The target is a DUF814 domain-containing protein from Lentisphaerota, and the sequence used here may be a single domain of it. Its binding site combines a partly hydrophobic patch of strands with a neighbouring helix and several loops rich in charged residues.

Target sequence: MWVYPLPQGWMAYAGKTDADNDLLSCSFARKTDYWFHAHAVPGSHVILRGPENCAPDRMLLELAAGIAAWHSKARHSGSCNVDCTLAVNVSKPPGAPPGTVSLSRSRLLKVKPGLWVDSAAPELF

The starting design, an 87-residue minibinder: SRRITVKELIELFEEEAKEYYEENGLSDEDFRLMVSEFVLFLVEDLGYDDDDEVDFEDVMEEQKEEMDDEYDEKMWKILERVREKLQ

Predicted structure:
């Protein structure tokens, strides 16, 4: 998996493969983690995890969504809709192919694909 | 109507959610999930930033319009408790 340290002690985790995506979504994620995936295109599952009892601001949610769009077939588009929900709301339907999940209580974030480096240097990690 | 920052509203919601969940014998994990869903509601569904000032009654009205399931019903009950604290 890819690991992206974010501001304020947050971390984003992105799957490299369909097997990574299943591991992230079904085992690694905590119920209160935030989950992201580029809408309706192949791409990584992304987990956003913060310090205990901290709420994310809009910037953090958009950074995580941008990472999901970056690690997707929509990487080179000017904007991308990204599914967002809590990890508890992500489930693996019986018999679903690797990397395929079902969502509840999801919404779409419209973001530009990109890594956080557009606003900060990599050494922030 | 009472105006409040999004940050202050999240803090009040968290306080009232904690009391609600303790009073009903529900888990700390379920309490944390409720707070997380409220954050997504304010930030992503309604499009607010932390520093925005909002009319609390507008937030209640929007939540009622989007209310769909038992989870939303619990959120409404917690918002009613917040409203009482603001009065």
């Amino acid at each position: 998996m890819w690991v992206y340290p974010l501001p304020q002690g947050w971390m984003a985790y992105a799957g490299k493969t369909d097997a990574d995506n299943d591991l992230l979504s079904c085992s690694f994620a905590r119920k209160t983690d935030y989950w992201f995936h580029a809408h309706a295109v192949p791409g990584s599952h992304v987990i956003l995890r913060g310090p205990e009892n901290c709420a994310p601001d809009r910037m953090l949610l958009e950074l995580a969504a941008g990472i999901a769009a970056w690690h997707s077939k929509a990487r080179h588009s000017g904007s991308c809709n990204v599914d967002c929900t809590l990890a508890v709301n992500v489930s693996k339907p019986p018999g679903a192919p690797p990397g395929t999940v079902s969502l509840s209580r999801s919404r779409l974030l419209k973001v530009k694909p990109g890594l956080w480096v557009d606003s900060a240097a990599p050494e922030l990690f | 109507s009472r105006r409040i920052t999004v940050k202050e509203l999240i803090e009040l919601f968290e306080e009232e959610a904690k009391e609600y969940y303790e009073e009903n014998g529900l888990s700390d994990e379920d309490f944390r999930l409720m707070v997380s869903e409220f954050v997504l509601f304010l930030v992503e569904d309604l499009g607010y930033d932390d520093d925005d000032e909002v009319d609390f009654e507008d937030v209640m009205e929007e939540q009622k319009e989007e209310m769909d399931d038992e989870y939303d019903e619990k959120m409404w009950k917690i918002l009613e408790r917040v409203r009482e604290k603001l009065q």

On the target, Y34, L61 and L86 offer nonpolar surface, P56 sits in an adjoining loop, and K31, R58, R105 and R107 supply positive charge. The binder lays its second helix across this site. Every structure and outcome described here comes from computational prediction, and none from measurement. Each step mutates the parent, meaning the best design so far, and is judged against it.

## Step 1: L40F

What does L40F do to the binder's affinity for the target? It sharply lowers the predicted affinity. In the parent, L40 projects from helix 2 against target Y34, L61, L86 and R107. With phenylalanine there, no reliable bound arrangement emerges. Both side chains are hydrophobic, so the likely trouble is the size and shape of the rigid ring. Leucine stays.

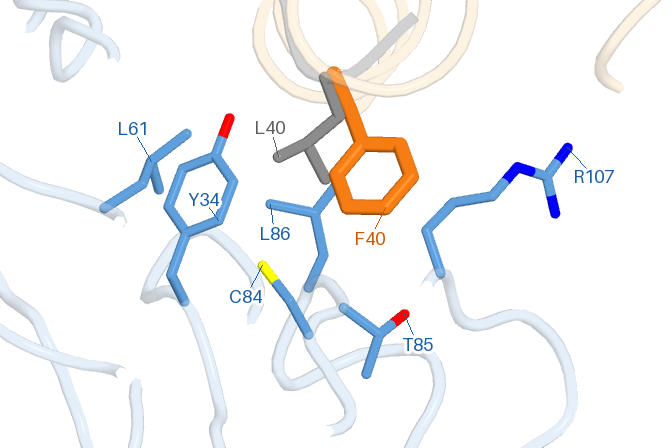
L40F among target residues including Y34, L61, L86 and R107, with the old side chain gray, the new one orange and the target's residues blue. These views use one predicted model apiece and draw its polar contacts as dashes; the text counts only contacts that most of the models share.

## Step 2: S36P

Is S36P bad news for binding? No, the prediction is neutral. Binder S36, in helix 2, touches target L86, and proline reaches T32 and Y34 as well. Nearby contacts shift both ways: binder L40, for example, gains target C84 and T85 but loses L86. The gains and losses may simply cancel, and the parent is kept.

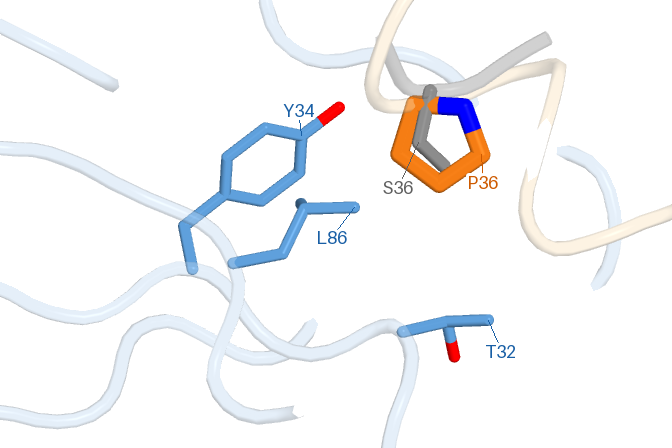
S36P beside target T32, Y34 and L86.

## Step 3: M67I

Does M67I send binding up, down or nowhere? Down, as modelled. Position 67 lies in a binder loop, and neither side chain makes lasting contact with the target. The only interface change is an added contact between binder L40 and target T85, so the contacts do not explain the decline. The mutation is dropped.

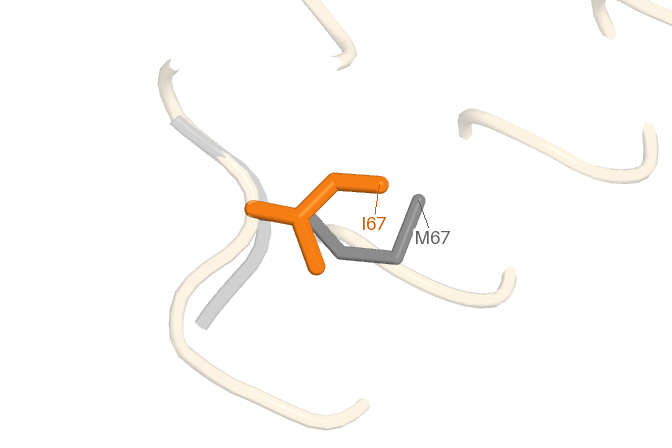
M67I, with no target residue near enough to be drawn.

## Step 4: S36A+V39P

Is S36A+V39P harmful or helpful? Helpful, according to the prediction. Binder A36 keeps serine's contact with target L86, adds T32 and forms a backbone hydrogen bond with Y34. One turn along helix 2, valine lay against target A55 and P56, whereas proline meets only P56. Binder E37 also gains a salt bridge to target R107 while giving up its hydrogen bond to N89 and some packing.

Compact side chains may let the helix settle more closely, but neither mutation can be credited alone. Both pass into the new parent.

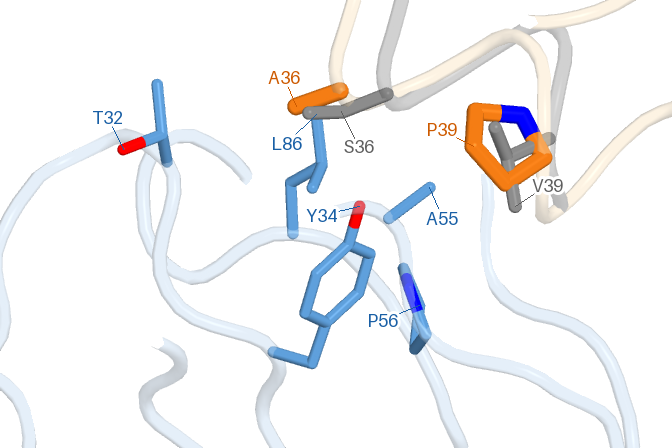
S36A+V39P with target T32, Y34, A55, P56 and L86.

## Step 5: V43H

What does V43H do to affinity? It raises the computed affinity greatly. Like valine, histidine at this helix 2 position rests against target R58 and L61 and has a backbone hydrogen bond to R58. It also adds a hydrogen bond to the backbone of target P56, which valine's hydrocarbon side chain cannot make. A ring that both packs and bonds plausibly suits this border between nonpolar surface and exposed backbone. H43 is carried forward.

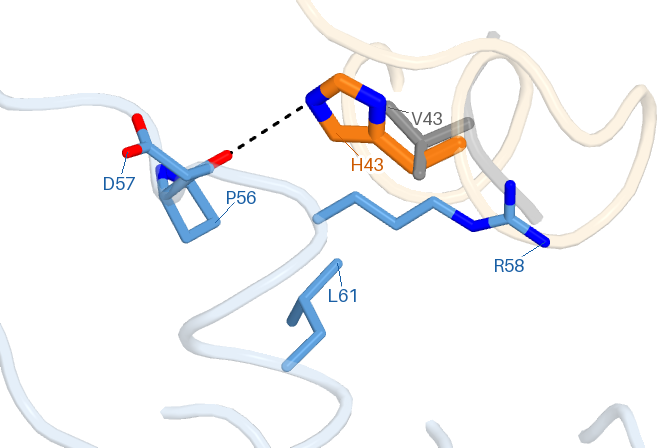
V43H with target P56, D57, R58 and L61.

## Step 6: L40W

Does L40W spell trouble for binding? Yes, predicted binding suffers badly. The parent's leucine nestles among target Y34, L61, T85, L86 and R107, while the tryptophan variant cannot be placed on the target with confidence. As with phenylalanine, an aromatic side chain seems too bulky for this space. The parent stands.

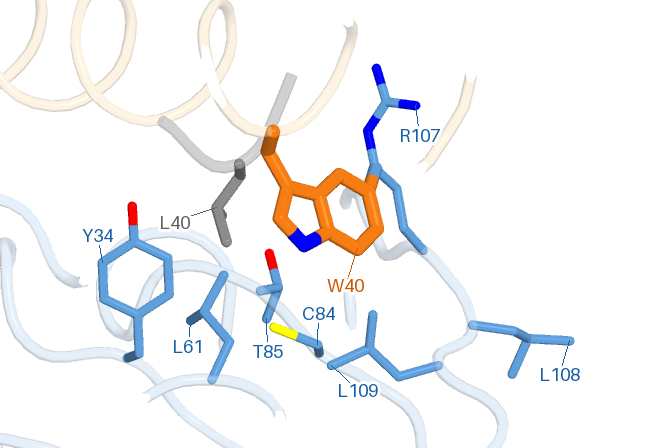
L40W among target residues including Y34, L61, C84, R107 and L109.

## Step 7: E29P+L33P

Up, down or flat: where does E29P+L33P take binding? Far down, in the prediction. Binder E29 normally forms a salt bridge with target K31, and binder L33 lies against K31, T32 and V88. With both replaced, the binder's position becomes uncertain. Proline lacks the backbone hydrogen used in helical bonding, so the pair may distort helix 2 as well as remove useful side chains. Their effects cannot be separated, and neither is kept.

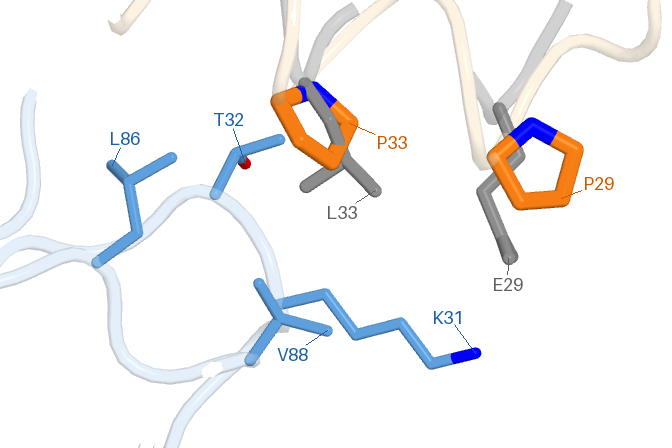
E29P+L33P laid onto the parent's pose, near target K31, T32, L86 and V88.

## Step 8: E29S+Y71F

Does E29S+Y71F help or harm? It does considerable harm to modelled binding. Serine at binder position 29 loses the salt bridge and only grazes target K31. In helix 4, phenylalanine still leans on target R105 as tyrosine did, though without the hydroxyl. Farther away, binder D50 loses a hydrogen bond to the backbone of target R58. Any of these changes could contribute, and the pair is discarded.

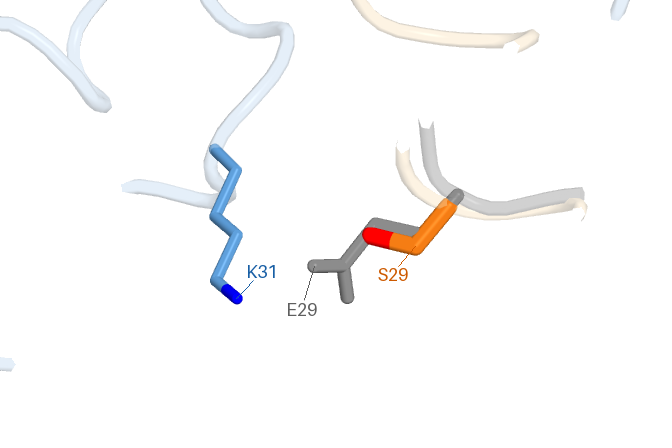
E29S beside target K31.

## Step 9: H43N+D49W

How does H43N+D49W change affinity? Predicted affinity falls steeply. Binder N43 still meets target R58 and L61 but lacks histidine's hydrogen bond to the P56 backbone. In the loop after helix 2, tryptophan trades the salt bridge between binder D49 and target R58 for packing against R58, M59 and E62. Binder G47 and D50 also lose their hydrogen bonds to R58. The added packing seems a poor substitute for this polar network, although the blame cannot be divided between the mutations. The parent is unchanged.

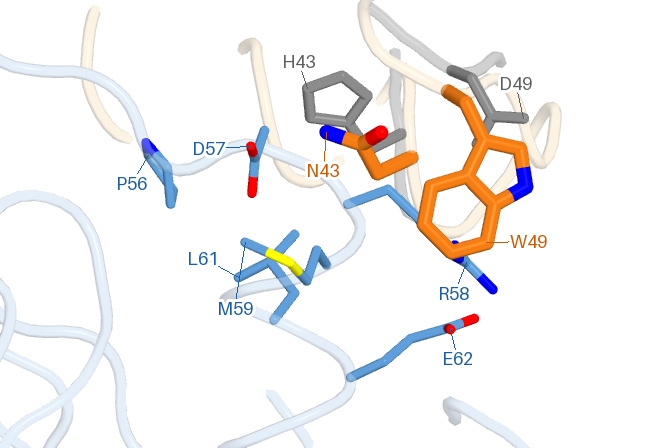
H43N+D49W with target P56, D57, R58, M59, L61 and E62.

## Step 10: L40I+Y71H

Is L40I+Y71H bad news? Yes, binding is expected to be much weaker. Binder I40 retains target Y34, L86 and R107 but no longer reaches L61 or T85. Binder H71 remains against target R105, while the salt bridge from binder E37 to that arginine disappears. Isoleucine branches closer to the backbone than leucine and may fill the site less well, but Y71H could also be responsible. Neither is adopted.

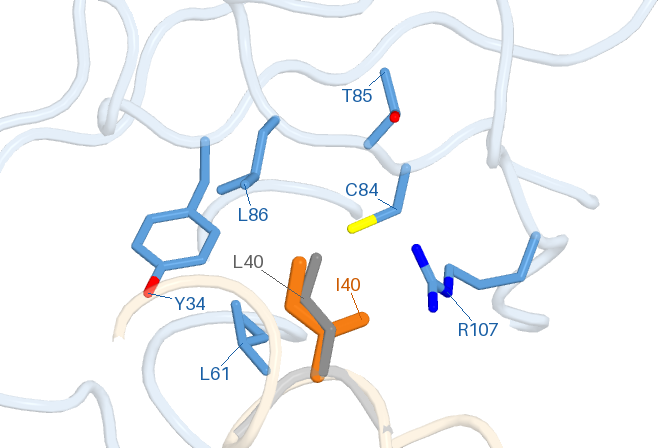
L40I with target Y34, L61, C84, T85, L86 and R107.

## Step 11: E44I

Does binding go up, go down or stay flat with E44I? Up, as computed. The parent's glutamate, late in helix 2, lies on the hydrophobic target residues L61 and L109, close to the negative charge of E62. Isoleucine keeps both leucine contacts and adds target C84 and R107, and binder L40 now reaches C84 too. The benefit probably comes from removing a repulsion while covering nonpolar surface more fully. I44 joins the parent.

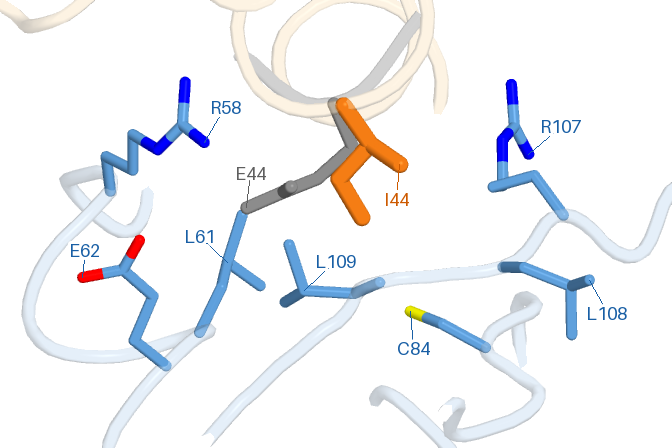
E44I among target residues including L61, E62, C84, R107 and L109.

## Step 12: E14R

Is E14R helpful or harmful? Neither, going by the prediction. Binder E14, in helix 1, has no persistent partner on the target, whereas the longer arginine reaches target N53 and hydrogen bonds to it. Meanwhile binder R32 loses its own bond to N53, and binder H43 loses its bond to target P56. This looks like an exchange with no net gain, so E14 remains.

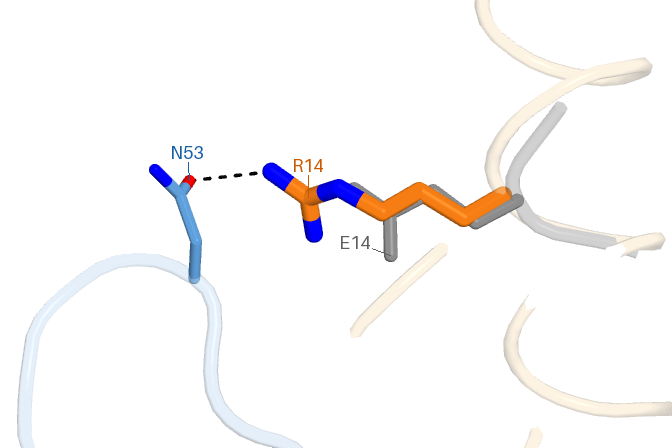
E14R beside target N53.

## Step 13: L33I

What does L33I do to affinity? Nothing meaningful; the modelled affinity holds steady. Leucine at this helix 2 position touches target K31, T32 and V88, and isoleucine keeps only V88. That suggests its packing against K31 and T32 contributes little. The parent keeps leucine.

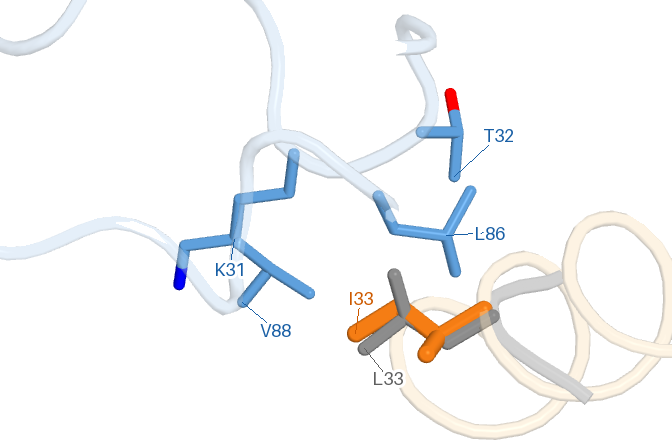
L33I with target K31, T32, L86 and V88.

## Step 14: A36F

Is A36F a problem for binding? Yes, predicted binding weakens. Phenylalanine preserves alanine's contacts and adds packing against target Y34, N53 and C54. However, binder L40, one turn away, loses touch with target C84 and L86. The large ring may win its own contacts by unseating a more important neighbour. Alanine is retained.

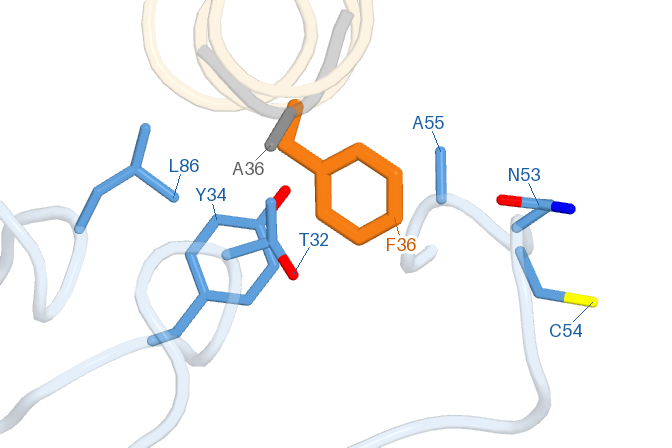
A36F with target T32, Y34, N53, C54, A55 and L86.

## Step 15: D50E

Up, down or flat for D50E? Computed binding is flat. In this binder loop, both acids lie against target D57, so lengthening the side chain leaves the like charges close together. Glutamate also loses the hydrogen bond to the backbone of target R58, which suggests that this bond alone is dispensable. The parent keeps D50.

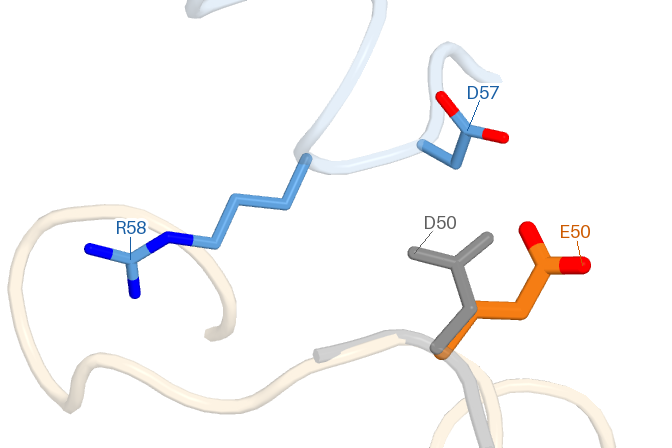
D50E beside target D57 and R58.

## Step 16: P39E

Does P39E hurt or help? It hurts a great deal, by the prediction. Binder P39 rests on target P56, while glutamate meets A55 instead. Binder A36 loses both its contact with target T32 and its backbone hydrogen bond to Y34, and binder L40 loses C84. Binder E37 regains target L86 and N89, evidently without making up the difference. A long, charged side chain here seems to disturb how the helix sits, so proline stays.

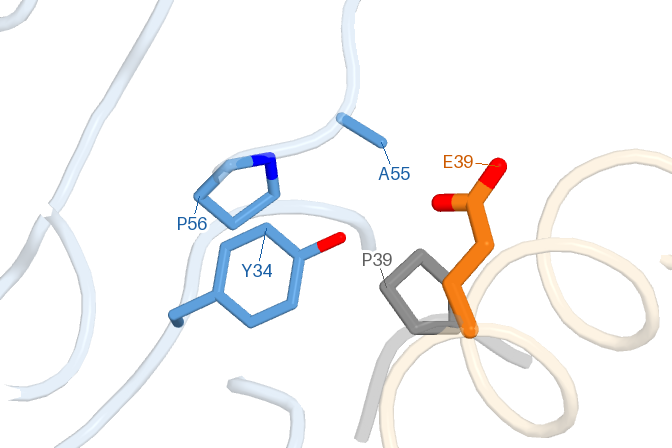
P39E with target Y34, A55 and P56.

## Step 17: L40D

What happens to affinity with L40D? It is predicted to plunge. The parent's leucine is surrounded by target Y34, L61, C84, T85, L86 and R107, and the aspartate variant yields no trustworthy complex. Even with R107 nearby, burying a short, charged side chain in such nonpolar surroundings is probably too costly. The mutation is rejected.

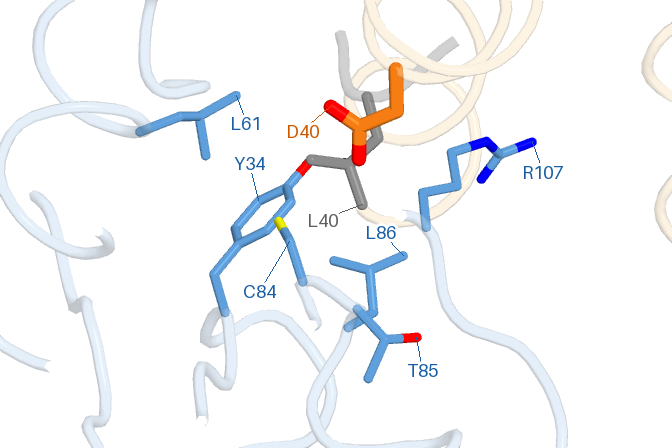
L40D with target Y34, L61, C84, T85, L86 and R107.

## Step 18: E29Q

Is E29Q bad news for binding? No, modelled binding is about the same. Glutamine gives up the salt bridge to target K31 but still lies against it, so the charge at binder position 29 appears unnecessary. The lost salt bridge alone is therefore unlikely to explain the result of E29S+Y71F. The parent is kept.

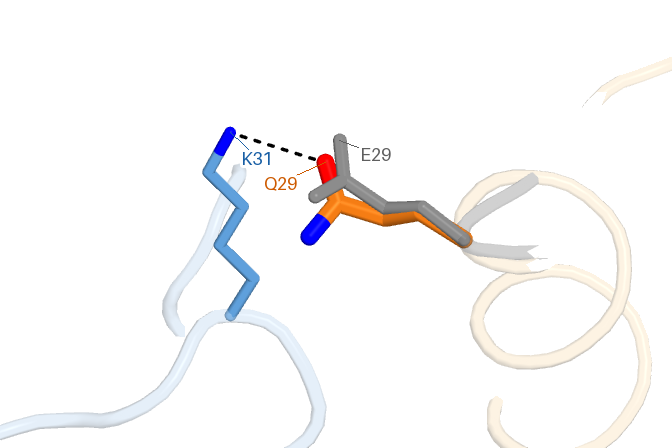
E29Q beside target K31.

## What the target wants

The best design overall carries S36A+V39P+V43H+E44I and is predicted to bind far better than the starting design, with a confidently modelled interface.

Final sequence: SRRITVKELIELFEEEAKEYYEENGLSDEDFRLMVAEFPLFLHIDLGYDDDDEVDFEDVMEEQKEEMDDEYDEKMWKILERVREKLQ

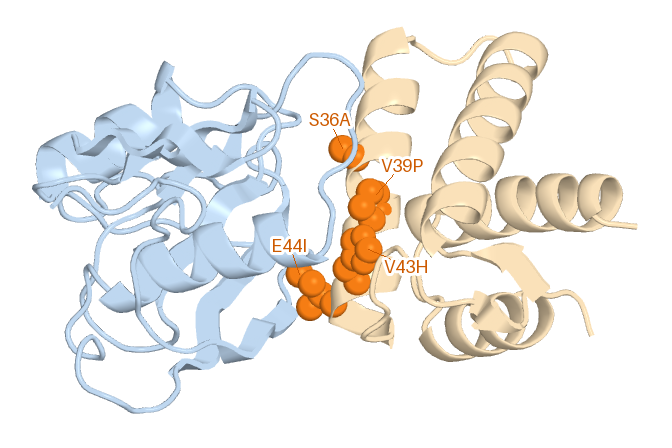
The final complex, with the target pale blue, the binder pale orange and the side chains that differ from the start shown as orange spheres.

The predictions favor an interface carried by binder helix 2, with leucine at position 40 among target Y34, L61, C84 and L86, and a hydrophobic isoleucine at 44 extending the patch to target L109. At binder position 43 they favor histidine, which can pack while hydrogen bonding to the target's backbone. Compact residues suit binder positions 36 and 39, where alanine and proline help as a pair.

Around this core, the favored design sets acidic side chains against target R58, R105 and R107, although none of those salt bridges is tested alone. Binder positions 14, 29, 33 and 50 each tolerate the single mutation tried, without benefit. The predictions argue against aromatic or acidic residues at 40, a bulky ring at 36, glutamate at 39, paired prolines at 29 and 33, and dismantling the polar network around target R58. They also call for caution at binder M67 and Y71. Above all, they favor side chains that match the local surface while leaving helix 2 well seated, since extra contacts alone do not reliably improve predicted binding.